# Mutating a nanobody against a TraR/DksA family regulator

The target is a TraR/DksA family transcriptional regulator from Alphaproteobacteria, or possibly one domain of it. Its site is mostly helical, with acidic side chains surrounding nonpolar patches.

Target sequence: MLDTGKLRQKFEARIAKLLESAKEIDAELREKPSPDFEENATEMEDDEVLEGLGNVALEEIGKLRIAIQRIDNGIYETCVECSEPISEARLAAVPHATKCMDCVKD

Starting nanobody: QVQLVESGGGLVQSGDSLRLSCTASGRKIRFFYMGWYRQAPGKRRELVADIDVGGETNYADSVKGRFTISRDNTKDTVYLQMNSLKPEDTAVYYCNAVHILSMKDYWGKGTQVTVSS

Predicted complex (target, then binder):
């Protein structure tokens, strides 16, 4: 059985590393975003960080966040299409897989 | 802080096509997983289709081959092309957006699709 606690930590660390690269670029070009606005400031800060990332990195963050959510919900190893187990070998090769090999061929 | 507005629903006959649109305001959908859900009276809301940031799609078995989800990040709009509609497709269709960093989700108010036999 996979150690999903270790996987969760690994996924969080990878996300943090990708975001750190964007924050480094943002910090060089401008100061920390000003809290000039009352409401959506945190959401706007998130999107400003994401603007510094290319599409490949954005895709990776999104997939890792979904994988973490599936771990937290106890369904990381469950195919979303057929509900059968996703093999440990498949999850080792494709950590963010949501479908078993049979369903991914469809 | 993001507002989703669905359009394109209506009353059609079995075998017809419809195209639903969902336009987001306030934030760029480039940073969101987007999806379509539906709910018929007395039933649970169910996933119809979703599309991730990279364009990878997923469909419910009941709609595979008939429905197509797509996104246009420059217009902040996601589409659901519905072909070969059946009475079983009758439902309120909801747009869903999930932010890739916060994982916070947002829902539209829905658009009614009614397919008569």
């Amino acid at each position: 059985m996979l150690d999903t606690g270790k996987l969760r930590q690994k996924f969080e660390a990878r996300i943090a590393k990708l975001l750190e690269s964007a924050k480094e670029i943002d910090a060089e070009l401008r100061e920390k975003p000003s809290p000039d606005f009352e409401e959506n400031a945190t959401e706007m800060e998130d999107d400003e960080v994401l603007e510094g990332l290319g599409n490949v990195a954005l895709e990776e963050i999104g997939k890792l966040r979904i994988a973490i959510q599936r771990i937290d919900n106890g369904i990381y190893e469950t195919c979303v299409e057929c509900s059968e187990p996703i093999s440990e070998a498949r999850l080792a090769a494709v950590p963010h897989a949501t479908k078993c090999m049979d369903c991914v061929k469809d | 802080q993001v507002q989703l507005v669905e359009s394109g629903g209506g009353l059609v006959q079995s075998g017809d096509s419809l195209r639903l649109s969902c336009t987001a305001s306030g934030r760029k959908i480039r940073f969101f997983y987007m999806g379509w859900y539906r709910q018929a009276p007395g039933k649970r809301r169910e996933l119809v289709a979703d599309i991730d940031v990279g364009g990878e799609t997923n469909y419910a078995d009941s709609v595979k081959g008939r429905f197509t989800i797509s996104r246009d990040n420059t217009k902040d709009t996601v589409y659901l092309q519905m072909n070969s509609l059946k009475p079983e497709d009758t439902a309120v269709y909801y747009c869903n957006a999930v932010h890739i960093l916060s994982m916070k989700d947002y829902w539209g108010k829905g658009t009614q699709v009614t397919v008569s036999s």

All structures and binding effects described here come from prediction, and none from measurement. Residues are numbered sequentially along each chain, without an antibody numbering scheme. Every mutation is in the nanobody, and each trial is compared with the parent sequence, the best design so far.

## Trial 1: R30Q and E56P

Problem: R30 in CDR1 hydrogen bonds to the target's N55 and L53 backbone and rests against its L58. E56 in CDR2 forms a salt bridge with target K63. What do glutamine and proline do here?

Solution: The variant is predicted to bind worse and is dropped. It has no reliable pose, so the loss of those polar contacts is only a possible cause.

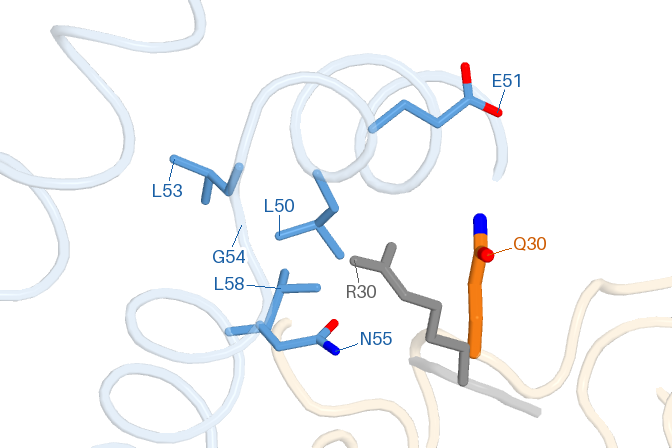
R30Q near target L53, N55 and L58, with the old side chain gray, the new one orange and target residues blue. In every panel, a dashed line is a polar contact in that particular model; some don't hold up in repeat predictions, and the text doesn't count them.

## Trial 2: G54N and I100W

Problem: The nanobody's G54 in CDR2 grazes target E59, and I100 in CDR3 lies against target L50. What if both grow?

Solution: A far weaker binder is expected, so the parent sequence stays. The new contacts are uncertain. Tryptophan may crowd the interface, but its effect cannot be separated from asparagine's.

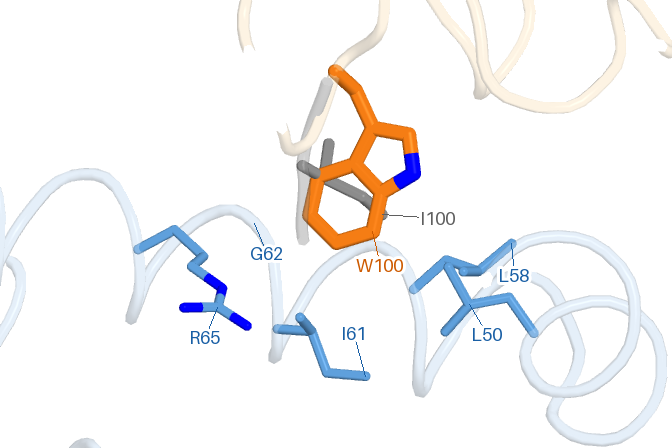
I100W near target L50, L58 and G62.

## Trial 3: F31M and Y33M

Problem: In CDR1, F31 contacts target D47, L50, E51 and L58. Y33 covers target G62 and I66 and hydrogen bonds to that glycine's backbone. How do two methionines compare?

Solution: They are predicted to bind far worse, and both rings stay. No dependable pose emerges, but flexible chains may fit these helical surfaces less well than flat, rigid rings.

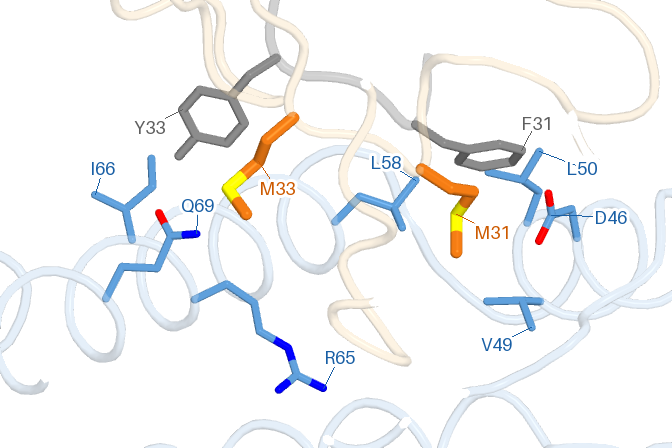
F31M and Y33M with target L50, L58 and I66.

## Trial 4: R30L

Problem: R30 combines hydrogen bonds to target L53 and N55 with contact to target L58. What happens with leucine?

Solution: This single mutation is expected to give a far weaker binder and is discarded. Although its placement is uncertain, leucine plausibly lacks the reach and polar tip this position needs.

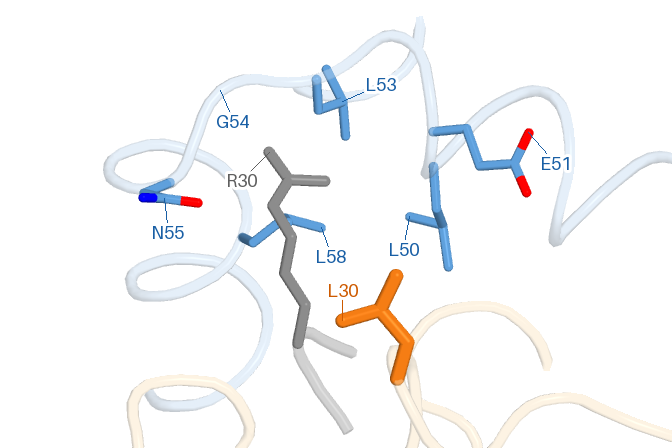
R30L beside target L53, N55 and L58.

## Trial 5: D52S

Problem: D52 in CDR2 only brushes target K63. How does serine fare?

Solution: It is predicted to bind better, and D52S enters the parent sequence. S52 and the nanobody's G54 backbone both hydrogen bond to target E59, probably helped by the removal of a nearby negative charge. The gain comes even though nanobody E56 now lies near that same glutamate and Y33 loses its bond to target G62.

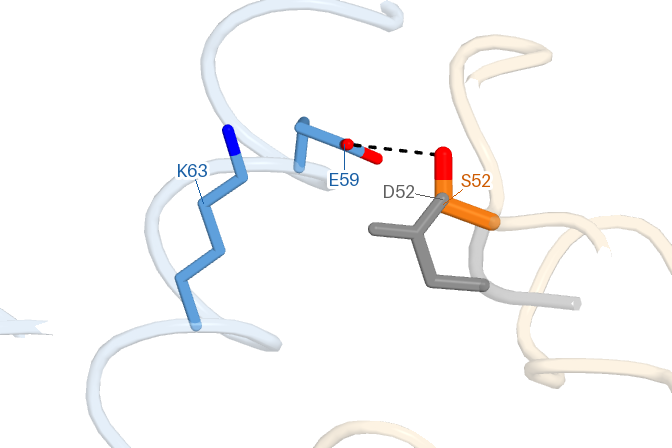
D52S with target E59 and K63.

## Trial 6: K28R and Y106R

Problem: K28 in CDR1 pairs with target E51, and Y106 in CDR3 hydrogen bonds to target E43. What do two arginines change?

Solution: Predicted binding is about the same, and neither is kept. R106 forms a salt bridge with target E43, while R28 hardly reaches target E51, so gain and loss may cancel.

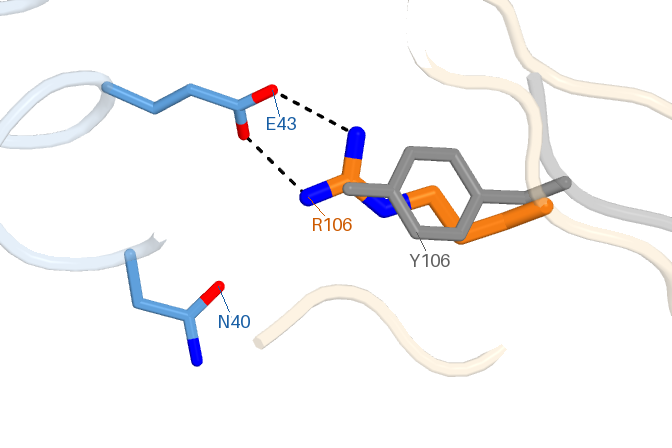
Y106R near target N40 and E43.

## Trial 7: K104R

Problem: K104 in CDR3 makes marginal contact with target E43 in the parent sequence. Does arginine make a difference?

Solution: An about equally strong binder is expected, so the parent sequence stands. R104 forms a salt bridge with target E39, perhaps too exposed to water to add much.

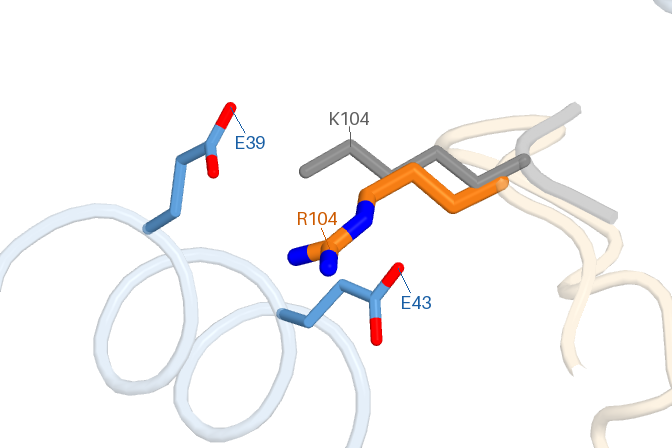
K104R with target E39 and E43.

## Trial 8: F31Y and L101I

Problem: F31 sits against target D47, L50, E51 and L58. L101 in CDR3 touches target L19 and D46, and its backbone hydrogen bonds to target R65. What follows from tyrosine and isoleucine?

Solution: The pair is predicted to bind worse and is set aside. Y31 keeps the same neighbours, whereas I101 touches target D46 and L50 but loses L19 and the bond to R65. Isoleucine's branch near the backbone may be responsible, though this trial does not isolate it.

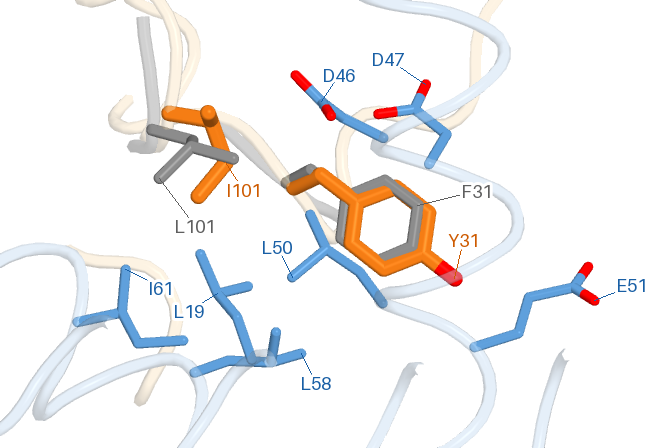
L101I and F31Y among target L19, D46, L50 and L58.

## Trial 9: S52K and M103H

Problem: S52 hydrogen bonds to target E59, and M103 in CDR3 lies along target R65 and I66. How do lysine and histidine fare?

Solution: The result is expected to be a far weaker binder, and neither is adopted. With no trustworthy pose, crowding by lysine and a poor fit of the polar ring both remain possible.

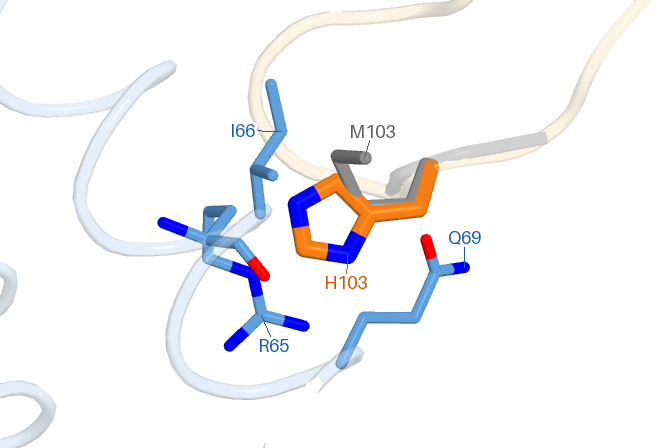
M103H near target R65, I66 and Q69, with the variant laid onto the parent sequence's pose.

## Trial 10: R27K and M103N

Problem: R27 in CDR1 forms salt bridges with target E43 and D47, while M103 contacts target R65 and I66. What about lysine and asparagine?

Solution: Binding is predicted to be far worse, leaving the parent sequence unchanged. The geometry is unresolved. Lysine may span two acids less well, or asparagine may offer too little nonpolar surface.

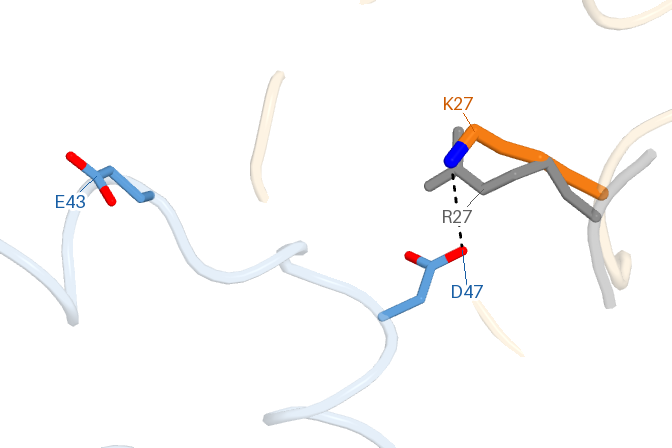
R27K beside target E43 and D47.

## Trial 11: Y33W and M103I

Problem: Y33 covers target G62 and I66 and now hydrogen bonds to the target's K63 backbone. M103 meets target R65 and I66. How do tryptophan and isoleucine compare?

Solution: A weaker binder is expected, and both are dropped. W33 keeps the packing without the hydrogen bond, and I103 loses target I66. Poorer shape matching at either position could explain this.

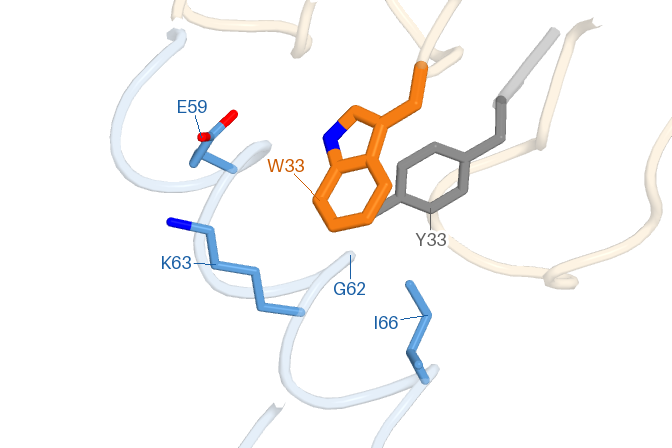
Y33W with target G62, K63 and I66.

## Trial 12: F31Y

Problem: F31 contacts target D47, L50, E51 and L58. What does an added hydroxyl do on its own?

Solution: The variant is predicted to bind about as well, and F31 stays. Y31 keeps the ring's contacts except target E51, which also loses its salt bridge to nanobody K28. This points to L101I as the likelier cost in trial 8.

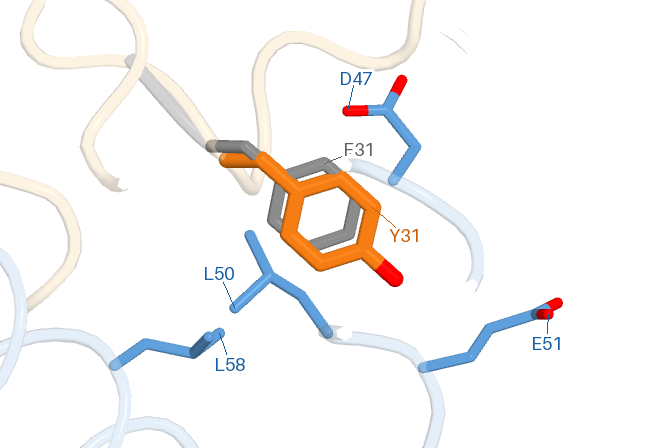
F31Y among target D47, L50, E51 and L58.

## Trial 13: G54L and M103L

Problem: The nanobody's G54 bonds to target E59 through its backbone, and M103 rests on target R65 and I66. What if both become leucine?

Solution: This is expected to be a stronger binder and becomes the parent sequence. L54 keeps the backbone bond and settles against target N55, V56 and E59. L103 adds target Q69 to methionine's contacts. Broader packing probably helps, although neither mutation can be credited alone.

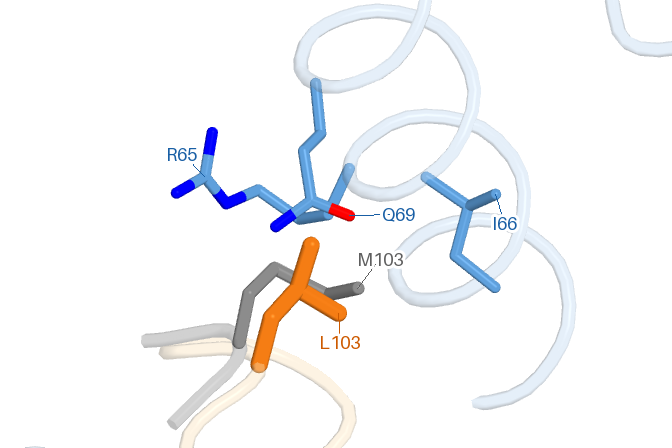
M103L with target R65, I66 and Q69.

## Trial 14: Y33F and K104R

Problem: Y33 lies over target G62 and I66 and bonds to the target's K63 backbone. K104 now forms a salt bridge with target E43. What do phenylalanine and arginine bring?

Solution: Together they are predicted to bind better, and both are carried forward. F33 keeps the packing but loses the hydrogen bond, and R104 only skims target E43, so these contacts do not explain the gain. It may come from new packing of nanobody R27, H99 and I100 against target M44, E43 and G62, respectively.

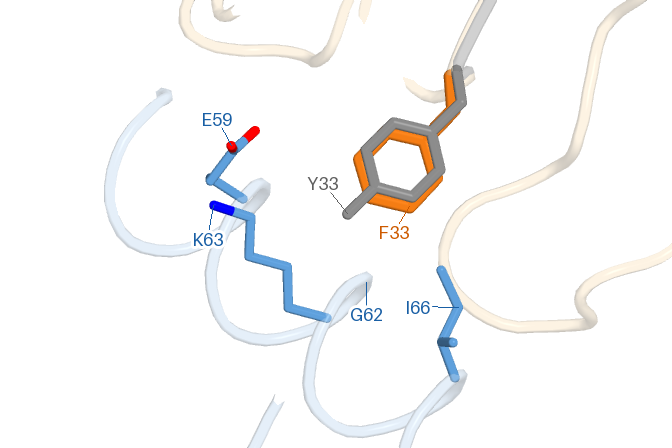
Y33F near target G62, K63 and I66.

## Trial 15: F33Q and S52R

Problem: F33 covers target G62 and I66, and S52 hydrogen bonds to target E59. What happens with glutamine and arginine?

Solution: A far weaker binder is expected, and the parent sequence is retained. The contacts cannot be placed reliably. Losing the ring or overfilling serine's space could each be costly.

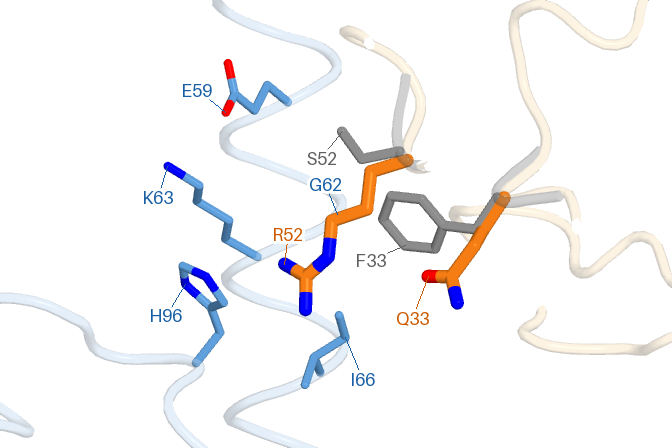
F33Q and S52R with target E59, G62, K63 and I66.

## Trial 16: L54F and N58Y

Problem: In CDR2, L54 touches target N55, V56 and E59, and N58 hydrogen bonds to target K99. How do two aromatic rings fare?

Solution: They are predicted to bind far worse and are not kept. No clear pose results, and excess bulk at either position is one possible reason.

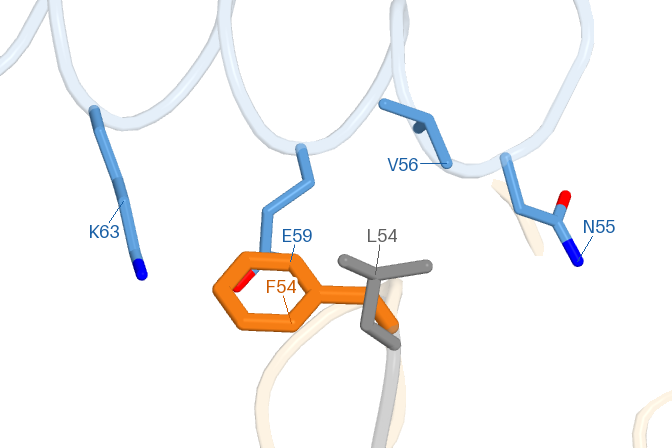
L54F near target N55, V56 and E59, with the variant laid onto the parent sequence's pose.

## Trial 17: L101Q

Problem: L101 presses against target D46 and R65, with a backbone hydrogen bond to the latter. What does glutamine do?

Solution: The variant is expected to be a far weaker binder, so leucine stays. Its pose is uncertain, but a polar amide may be hard to bury near the target's nonpolar side chains.

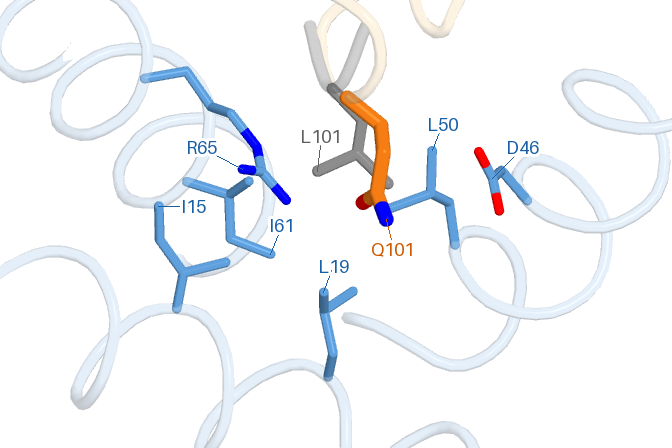
L101Q among target L19, D46, L50, I61 and R65.

## The design with Y33F, D52S, G54L, M103L and K104R

The best design comes from trial 14. It is predicted to bind far better than the starting nanobody, with moderate confidence in its modelled interface.

Final sequence: QVQLVESGGGLVQSGDSLRLSCTASGRKIRFFFMGWYRQAPGKRRELVADISVLGETNYADSVKGRFTISRDNTKDTVYLQMNSLKPEDTAVYYCNAVHILSLRDYWGKGTQVTVSS

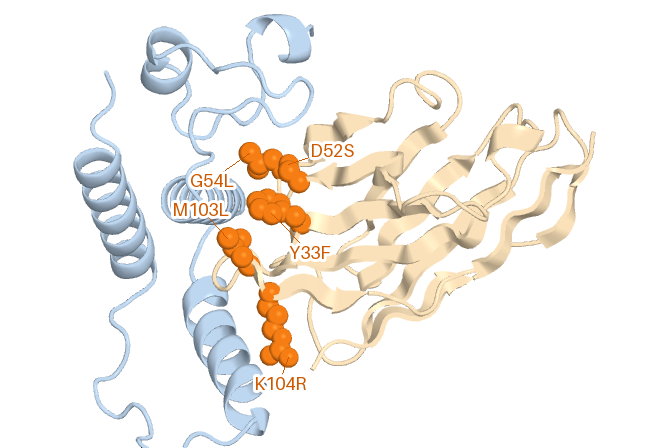
The final complex, with the target pale blue, the nanobody pale orange and its mutated side chains as orange spheres.

## What this target wants from a binder

The predictions favor positive charge facing the target's acidic stretch, with nanobody R27 at target E43 and D47 and nanobody K28 at target E51. They also favor R30, whose long chain and polar tip serve target L58 and N55 together. Nanobody positions 31 and 33 suit aromatic rings, over target L50 and L58 and over target G62 and I66, respectively.

Near target E59, the preferred choice at nanobody position 52 is small, neutral serine. Leucine is favored at 101, as are the leucines introduced together at 54 and 103.

The clearest things to avoid are leucine at 30, glutamine at 101 and aspartate at 52. Long basic side chains at 52, polar ones at 103 and bulky rings at 54 or 100 also look unfavorable, though each is tested only alongside another mutation. New salt bridges from the end of CDR3 bring no evident predicted gain.